The target is 6,7-dimethyl-8-ribityllumazine synthase from Gemmatimonadota.

Target sequence, which may be one domain of the protein: MPEYTGRLGPVGRVAILVSRYHELVTGRLLEGARHCCRDARIADRHVDVFWVSGAFELPMLAEEMARSGQYACLIALGAVVRGGTPHFEFVAGETTRGLGEVSRTHVLPVGFGLLTVDTMEQALDRAGGSAGNKGYEAAEAAITAADALARIRRADAPT

Starting design, a 73-residue minibinder: MVPREEMVRVFDEFFRRLEEEGLLDDIAAMAAVEDPDGRTAPLFVDRKGNIYLVEGPEAIEEQLERVRERAAQ

This is the structural model for those sequences.
């Protein structure tokens, strides 16, 4: 089985979907994702940013953006901080599964910048602190997936 | 690659296996690939940029092993 590595490049229009819950954290994730888009040479006018109130709403927004047909990839950003035993894991799991469903249904890369952490300090560390920026990572993964998709489609073209 | 109905099952099984093994944190993006004939495969990207194309049910274990290997690095 060959190994694949995508490239960070100008793949087209990008939608960034941001949960407002824990906005201090998710705003930093957004800055990381925007930075990644600039590194990919995607013009600011080709990056649309959309907000929802909480992470659980991200899959519904992703479905709407996918149905529009305007985007090469979506980047979903959110934070879920432990506030109870099974509730935390349920929200994180259902959000991730819903975003995956959008991706496979619409053949569209979806980056997952959902922090699932025990404390706000951990969230900040992964949102531009000592542990990097998960928003940048999610954007990078989504954009490189879009690039890989484009390459696979070209390789399959008839001669 | 496989018809879309089979791709959905492969996607769900690979996702389930990643979740069971605690590897979902290492995944940064999910996608599907579709060729002009409509055949498809799940595509996963880890946080280091490695791409995993799961071309059918027979590829699941091999790709999981690659995810495990890179997560341990």
């Amino acid at each position: 089985m060959p190994e694949y590595t995508g490239r960070l490049g100008p793949v087209g229009r990008v939608a960034i979907l941001v949960s407002r819950y824990h906005e201090l954290v998710t705003g930093r994730l957004l800055e990381g994702a925007r930075h990644c888009c600039r590194d990919a040479r995607i013009a600011d006018r080709h990056v649309d940013v959309f907000w929802v109130s909480g992470a659980f709403e991200l899959p519904m927004l992703a479905e709407e953006m996918a149905r529009s047909g305007q985007y090469a990839c979506l980047i979903a950003l959110g934070a879920v901080v432990r506030g109870g035993t099974p509730h935390f894991e349920f929200v994180a799991g259902e959000t991730t599964r819903g975003l995956g469903e959008v991706s496979r249904t619409h053949v569209l890369p979806v980056g997952f910048g959902l922090l699932t952490v025990d404390t706000m300090e951990q969230a900040l560390d992964r949102a531009g602190g000592s542990a990097g920026n998960k928003g940048y990572e999610a954007a990078e993964a989504a954009i490189t997936a879009a690039d890989a998709l484009a390459r696979i489609r070209r390789a399959d073209a008839p001669t | 690659m496989v018809p879309r109905e089979e791709m959905v099952r492969v996607f769900d099984e690979f996702f389930r296996r990643l979740e069971e093994e605690g590897l979902l944190d290492d995944i940064a993006a999910m996608a599907a690939v579709e060729d002009p004939d409509g055949r498809t495969a799940p595509l996963f990207v880890d946080r280091k940029g490695n791409i995993y194309l799961v071309e059918g049910p027979e590829a699941i274990e091999e790709q999981l092993e690659r995810v495990r290997e890179r997560a341990a690095q």

All structures and binding outcomes described here are computational estimates, and none has been measured.

The first round tests V45A + D46E + I51V, which underperforms the starting design in silico. Originally, the binder's V45 lies against A141 and A145 of a target helix, its I51 rests on the target's Y4 and T5, and its D46 has no lasting partner. The variant cannot be placed reliably on the target, so its contacts are unknown. Shortening two hydrophobic side chains may leave gaps at the interface, but the loss cannot be assigned to any one substitution.

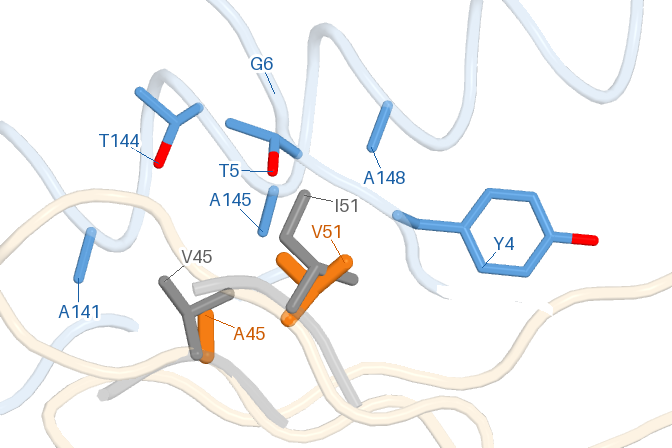
Binder substitutions I51V and V45A beside target residues Y4, T5, A141 and A145, with old side chains in gray, new ones in orange and target residues in blue. Here and below, any dashes link polar atoms that lie close in one sampled model; the text counts only contacts that most of the models share.

Round 2 applies Q73R to the starting design, and predicted binding is essentially unchanged. This is the binder's C-terminal residue, and neither glutamine nor arginine engages the target consistently. The added positive charge apparently finds no partner, and the substitution is not kept.

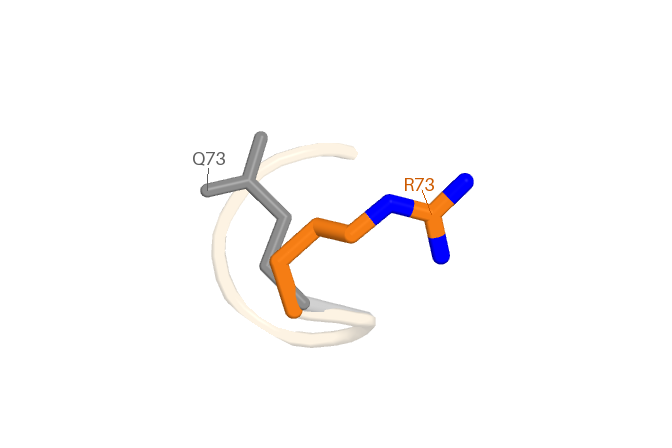
Q73R on the binder, with no target residue near enough to be drawn.

With F11L in round 3, the design is predicted to bind more weakly. F11, in the binder's first helix, covers the target's G100 and R104. Because glycine has no side chain, it leaves an exposed patch of helix that a flat aromatic ring can cover well. The smaller, branched leucine may fill this space poorly, although the model yields no dependable complex in which to check. F11 stays.

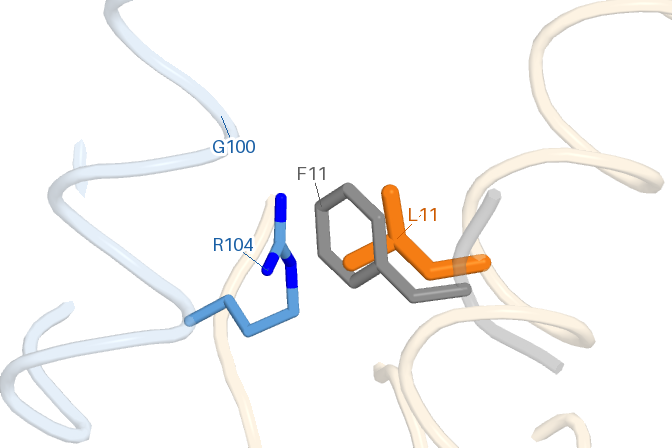
Binder substitution F11L next to the target's G100 and R104.

Round 4 introduces G49N, and the predicted effect is strongly positive. The glycine, in the binder's third strand, made no regular contact with the target. Asparagine reaches the target's E140 and T144 and forms a hydrogen bond with T144, while elsewhere the binder's M30 gains contact with the target's L99. A short, neutral amide suits the hydroxyl of a threonine, and the gain probably comes from putting an idle position to use without giving up an existing interaction. This variant becomes the best design so far.

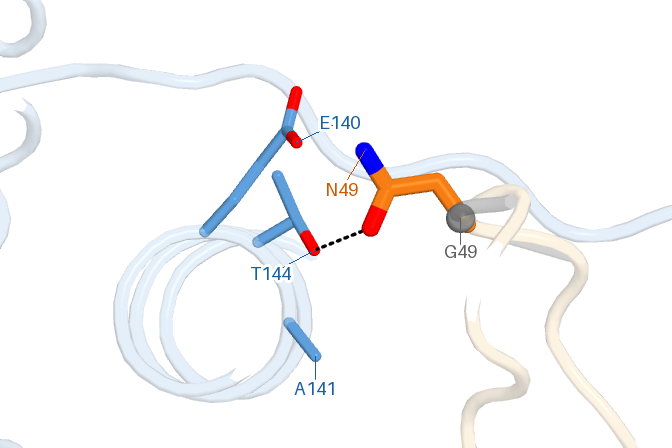
Binder substitution G49N with target residues E140, A141 and T144.

In round 5, Q73R is tried on the design carrying N49, and the predicted effect is neutral. As before, neither side chain at the binder's terminus settles against the target, and the glutamine is retained.

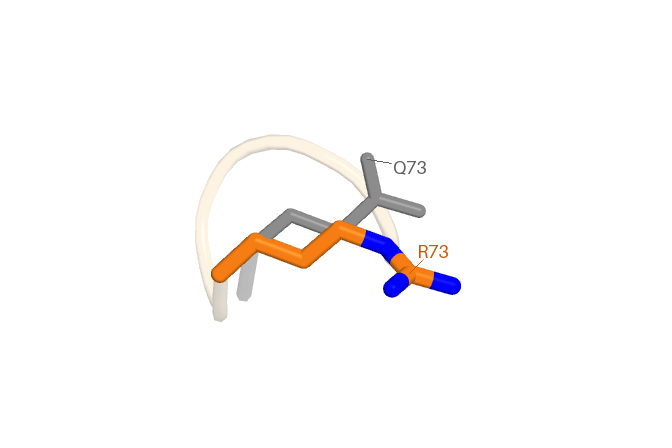
The binder's Q73R substitution, too far from the target for any of its residues to appear.

Round 6 combines A28V + R47D + E55M, and the result underperforms the best design so far in silico. At position 28, in the binder's first strand, valine preserves the backbone hydrogen bond to the target's F112 and adds contact with its K134 and A141. The binder's L24 and I27 also gain contacts, with the target's T96 and F112 respectively, while loop position 55 loses a faint contact with the target's Y4.

The clearest chemical change is at binder loop position 47, where arginine formed a salt bridge with the target's E137 and aspartate now puts a negative charge near that same glutamate. Trading attraction for repulsion plausibly outweighs the added packing, though the substitutions are not separated here. None is carried forward.

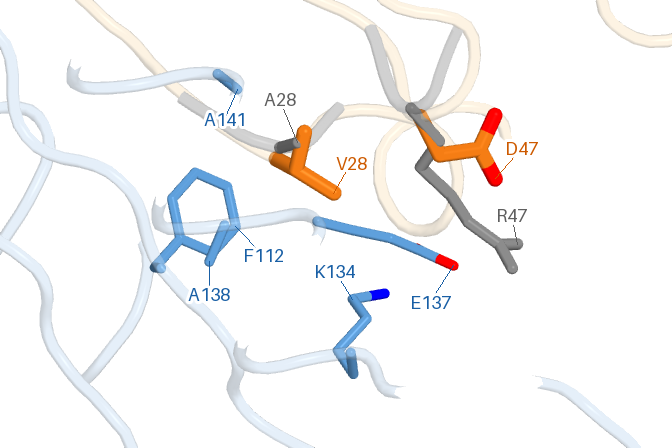
Binder substitutions A28V and R47D among target residues F112, K134, E137 and A141.

A32P, in round 7, is predicted to bind much more weakly. A32 sits in the binder's first strand against the target's R104 and V107. Proline keeps both neighbors and adds S103, but the binder's M30 loses contact with the target's L99 and G100. Proline restricts the backbone and lacks an amide hydrogen, so it probably distorts the stretch that pairs with the target's strand and shifts the methionine. The alanine is kept.

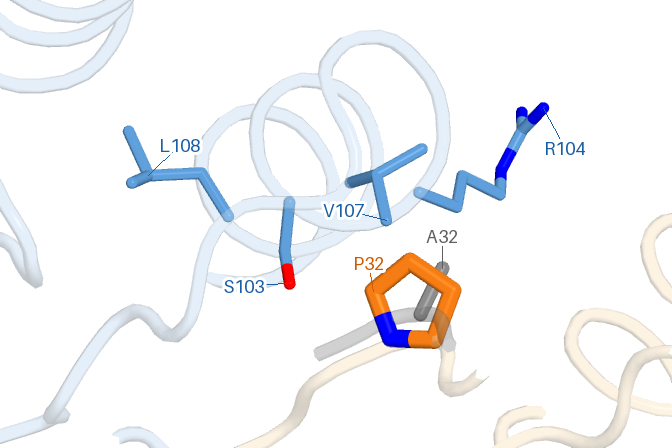
Binder substitution A32P beside the target's S103, R104 and V107.

Round 8 makes the substitution V45I, with a strongly negative predicted effect. Valine in the binder's second strand meets the target's helix at A141 and A145, whereas the isoleucine variant has no convincing bound arrangement. Close packing against these small alanines may leave no room for even one more carbon. Since the alanine of round 1 also belonged to a weaker design, valine may be about the right size, and it remains.

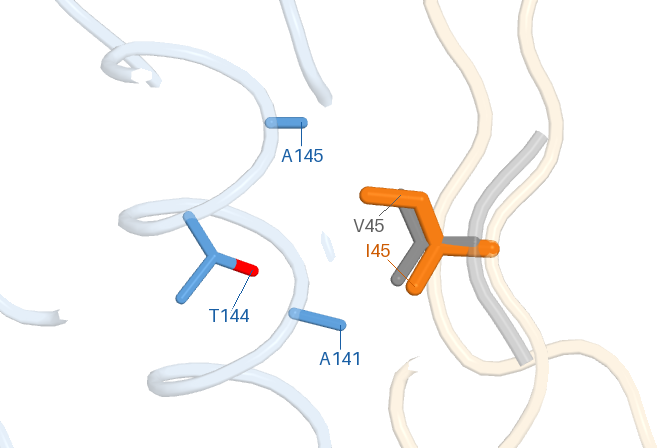
Binder substitution V45I facing target residues A141, T144 and A145.

R47M, tested in round 9, underperforms in silico. Methionine lies along the target's K134 and E137 but cannot form the salt bridge that arginine made with E137, and the binder's nearby N49 loses contact with the target's E140. Together with round 6, this suggests that the position benefits from a positive charge, and that a long neutral side chain is an inadequate replacement. R47 is retained.

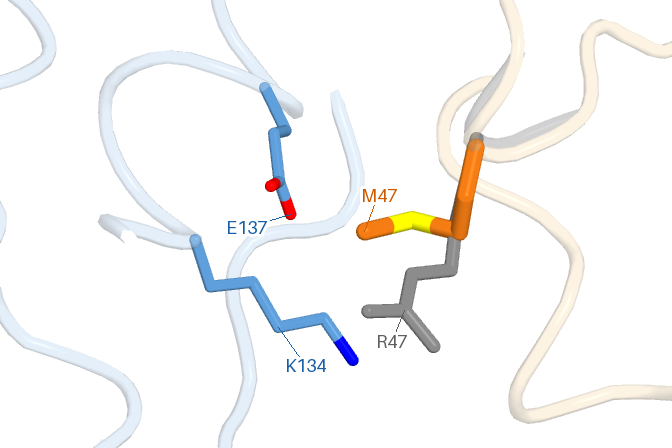
Binder substitution R47M alongside the target's K134 and E137.

In round 10, A31L is predicted to weaken binding greatly. A31 lies in the binder's first strand against the target's P109, directly beside M30, whose backbone pairs with the target. No trustworthy complex emerges for the leucine variant. A likely reading is that a larger side chain cannot fit here without pushing the paired strands apart, so the substitution is discarded.

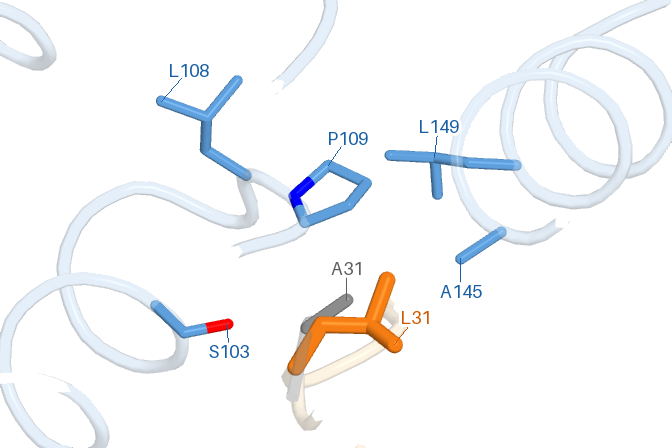
Binder substitution A31L near target residues S103, P109, A145 and L149.

The predicted effect of R66Y in round 11 is negative. In the best design so far, this arginine of the binder's second helix only grazes the target's M1, P2 and E3, and tyrosine keeps just a slight contact with M1. Elsewhere, the binder's P36 gains contact with the target's D156, and its A32 loses contact with the target's R104. Removing a positive charge near E3 could matter, but such marginal contacts do not clearly explain the result. R66 stays.

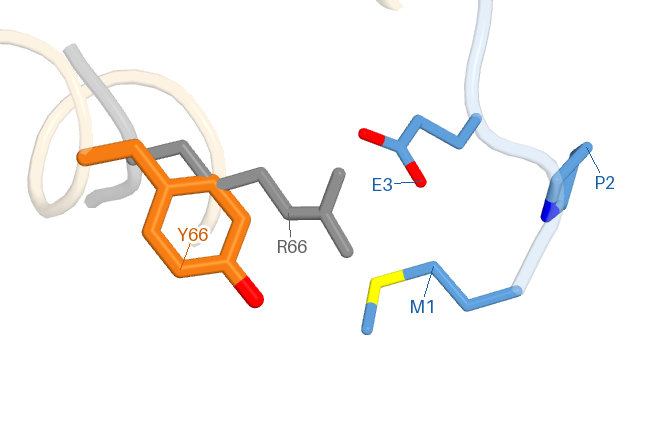
Binder substitution R66Y by the target's M1, P2 and E3.

Round 12 brings together L24F + L53K + E55K, and the design underperforms by a wide margin in silico. At binder loop position 24, phenylalanine rests against the target's T96 and F112, where leucine only brushed F112. However, L53 in the third strand had lain against the target's Y4, with E55 at the fringe of the same residue, and neither lysine maintains a contact. The binder's I51 also loses Y4, and its E19 loses a salt bridge with the target's R97, although its R47 gains packing with the target's E137.

Replacing leucine with a flexible, charged side chain may dismantle the hydrophobic patch around the target's tyrosine. The larger ring at position 24 could also have shifted the binder, so the cause remains uncertain, and all three substitutions are dropped.

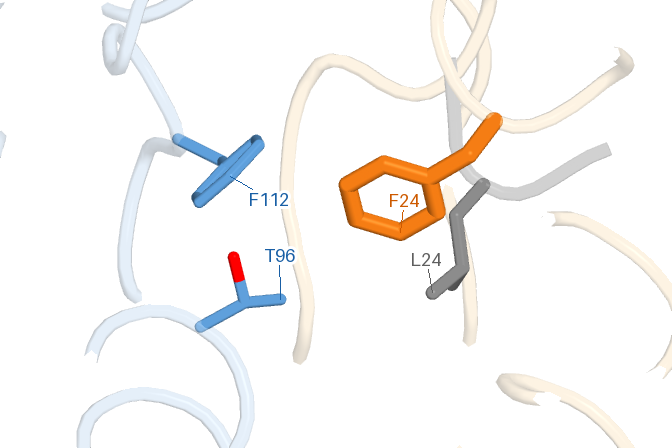
Binder substitution L24F with the target's T96 and F112.

With A31N in round 13, the predicted effect is strongly negative. As with leucine, the complex cannot be modelled with any certainty, so nothing shows what replaces the alanine's contact with the target's P109. A polar and a hydrophobic replacement have now both fared badly, which points to their shared extra bulk as the likely cause. A31 is kept.

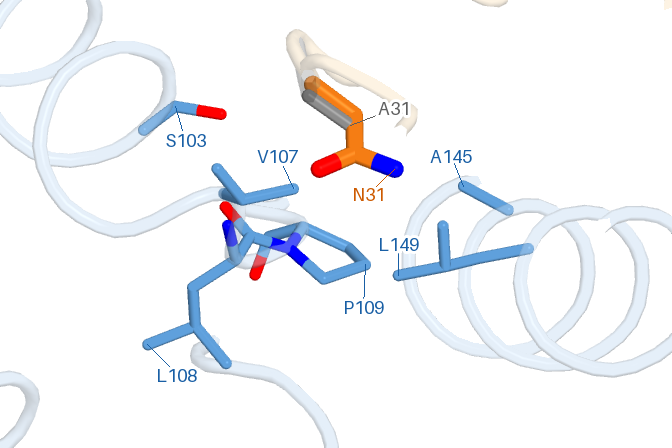
Binder substitution A31N amid target residues S103, V107, P109 and L149.

Round 14 tests V8A + D35N + T40W, which outperforms the best design so far in silico. Alanine at position 8 of the binder's first helix keeps the valine's contact with the target's R104. Binder positions 35 and 40 previously had no stable partners, and now N35 lightly touches the target's I152 while W40, in the second strand, lies against its V107. The binder's A31 and L53 gain contact with the target's L149 and I152 respectively, although its M30 loses the target's L99.

A large indole covering a valine is an appealing explanation, since it would bury additional hydrophobic surface, but no variant isolates its contribution. All three substitutions are carried forward.

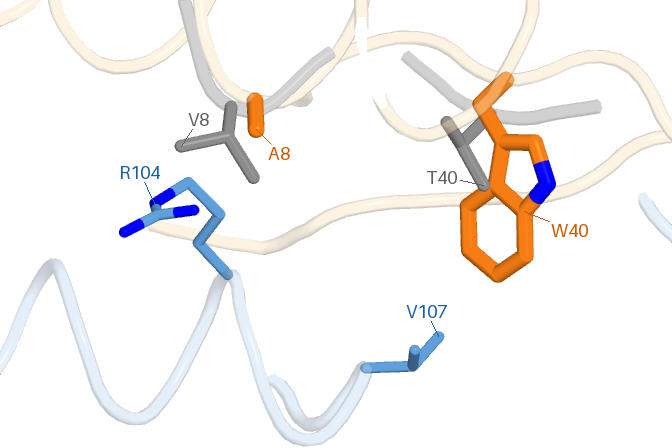
Binder substitutions V8A and T40W with the target's R104 and V107.

F15L, added to that design in round 15, is predicted to bind more tightly. The phenylalanine in the binder's first helix met the target's T96 and R97, whereas leucine meets only T96. In the binder's nearby loop, D25 gains a salt bridge with the target's R126 and a backbone hydrogen bond to its K134, and the binder's M30 regains the target's L99. Contacts from the binder's A31, P36 and L43 to the target's L149, R153 and A145, respectively, are lost.

The smaller side chain may let the binder settle into a position that improves its interactions elsewhere. The same exchange was unfavorable at position 11, so its value evidently depends on the surface it faces. L15 joins the best design so far.

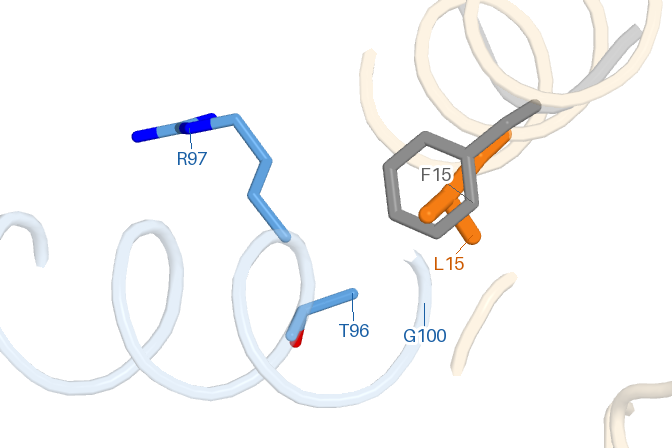
Binder substitution F15L opposite target residues T96, R97 and G100.

In round 16, A8F + E19Q + A28Y has a large negative predicted effect. F8 still meets the target's R104, but the binder's D12 no longer lies against that arginine. Neutral Q19 gives up the salt bridge to the target's R97. Y28 preserves the backbone hydrogen bond with the target's F112 and reaches its K134 and E137, yet the binder's D25 loses its salt bridge with R126, and its L15 loses contact with the target's T96.

New interactions from the binder's A31, P36 and V45 to the target's S103, R153 and A145 do not compensate. The lost charge pairs and crowding by the added rings are both plausible causes, and cannot be told apart. The combination is not kept.

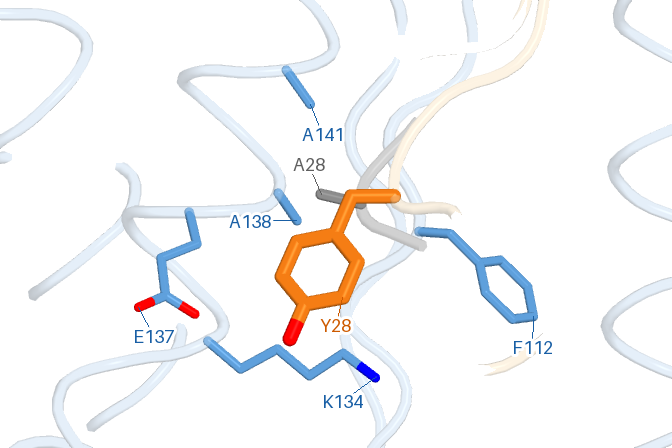
Binder substitution A28Y beside target residues F112, K134, E137 and A141.

M30Y, in round 17, is predicted to bind far more weakly. Like methionine, tyrosine contacts the target's L99, G100 and F112 and makes backbone hydrogen bonds to its S103 and V110. Elsewhere, the binder's D25 loses its hydrogen bond to the target's K134, and its N49 gains packing with the target's T144. These modest changes do not account for so large a loss. One possibility is that a flexible methionine fits this largely nonpolar site better than a rigid ring bearing a hydroxyl. M30 remains.

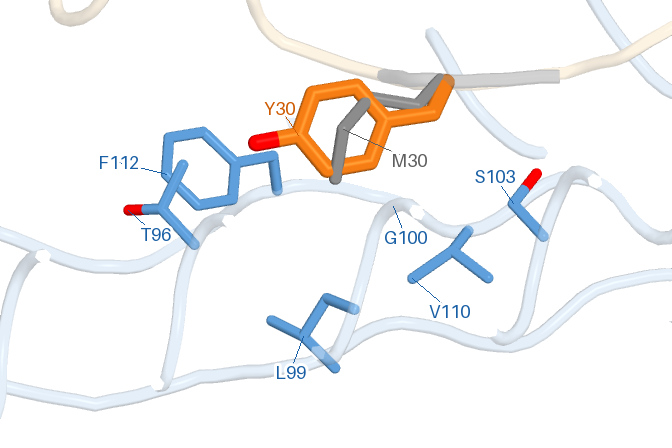
Binder substitution M30Y surrounded by target residues L99, G100, S103, V110 and F112.

Round 18 tests I51V alone, and it performs about as well as the best design so far in silico. Isoleucine in the binder's third strand rests on the target's Y4 and T5, while valine only skims Y4. The lost packing seems dispensable, which hints that V45A or D46E mattered more in round 1, although the surrounding design has since changed. I51 is retained.

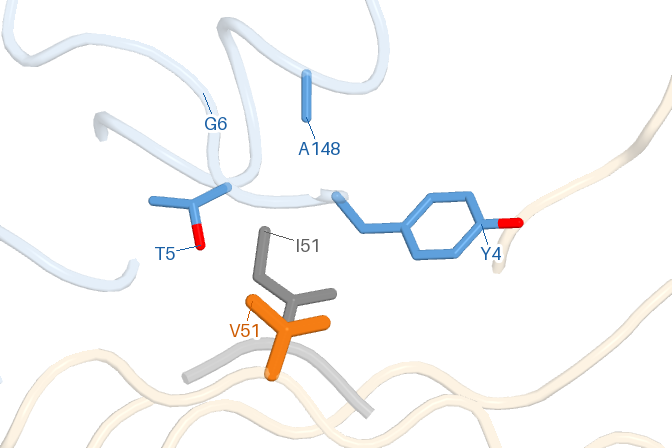
Binder substitution I51V near the target's Y4, T5 and G6.

The best design overall is that of round 15, which carries V8A + F15L + D35N + T40W + G49N. It is predicted to bind much more tightly than the starting design, and its interface is modelled with confidence.

Final sequence: MVPREEMARVFDEFLRRLEEEGLLDDIAAMAAVENPDGRWAPLFVDRKNNIYLVEGPEAIEEQLERVRERAAQ

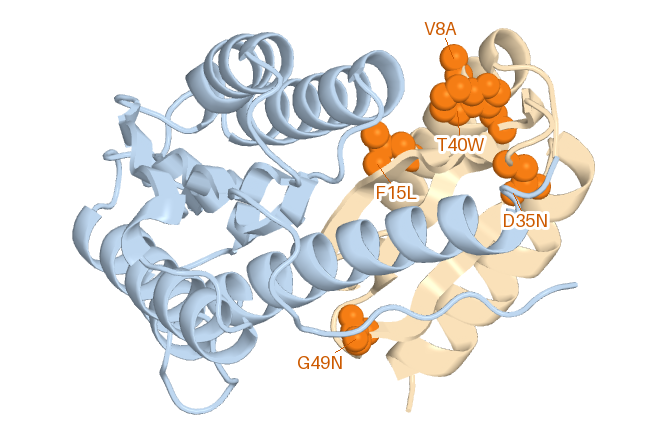
The whole final complex, with the target in pale blue, the binder in pale orange and the side chains that differ from the start as orange spheres.

For this target, the predictions favor a binder whose first strand pairs with the target's V110 and F112 through the backbone of positions 28 and 30. They prefer methionine at binder position 30 and alanine at 31 and 32. In the binder's first helix, they favor phenylalanine at 11 over the target's G100 and R104, but the smaller leucine at 15 against its T96. Valine at binder position 45 suits the target's A141, and a hydrogen-bonding asparagine at 49, facing the target's T144, gives the largest predicted gain.

Around this core, the favored design pairs opposite charges, with the binder's R47, D12, E19 and D25 meeting the target's E137, R104, R97 and R126, though only R47 was tested alone. Hydrophobic residues at binder positions 40 and 53 cover the target's V107 and Y4, with support only from combined substitutions. Position 51 tolerates valine, and position 73 appears to matter little. The predictions argue against extra bulk at binder positions 31 and 45, tyrosine at 30 or 66, proline at 32, and loss of the positive charge facing the target's E137.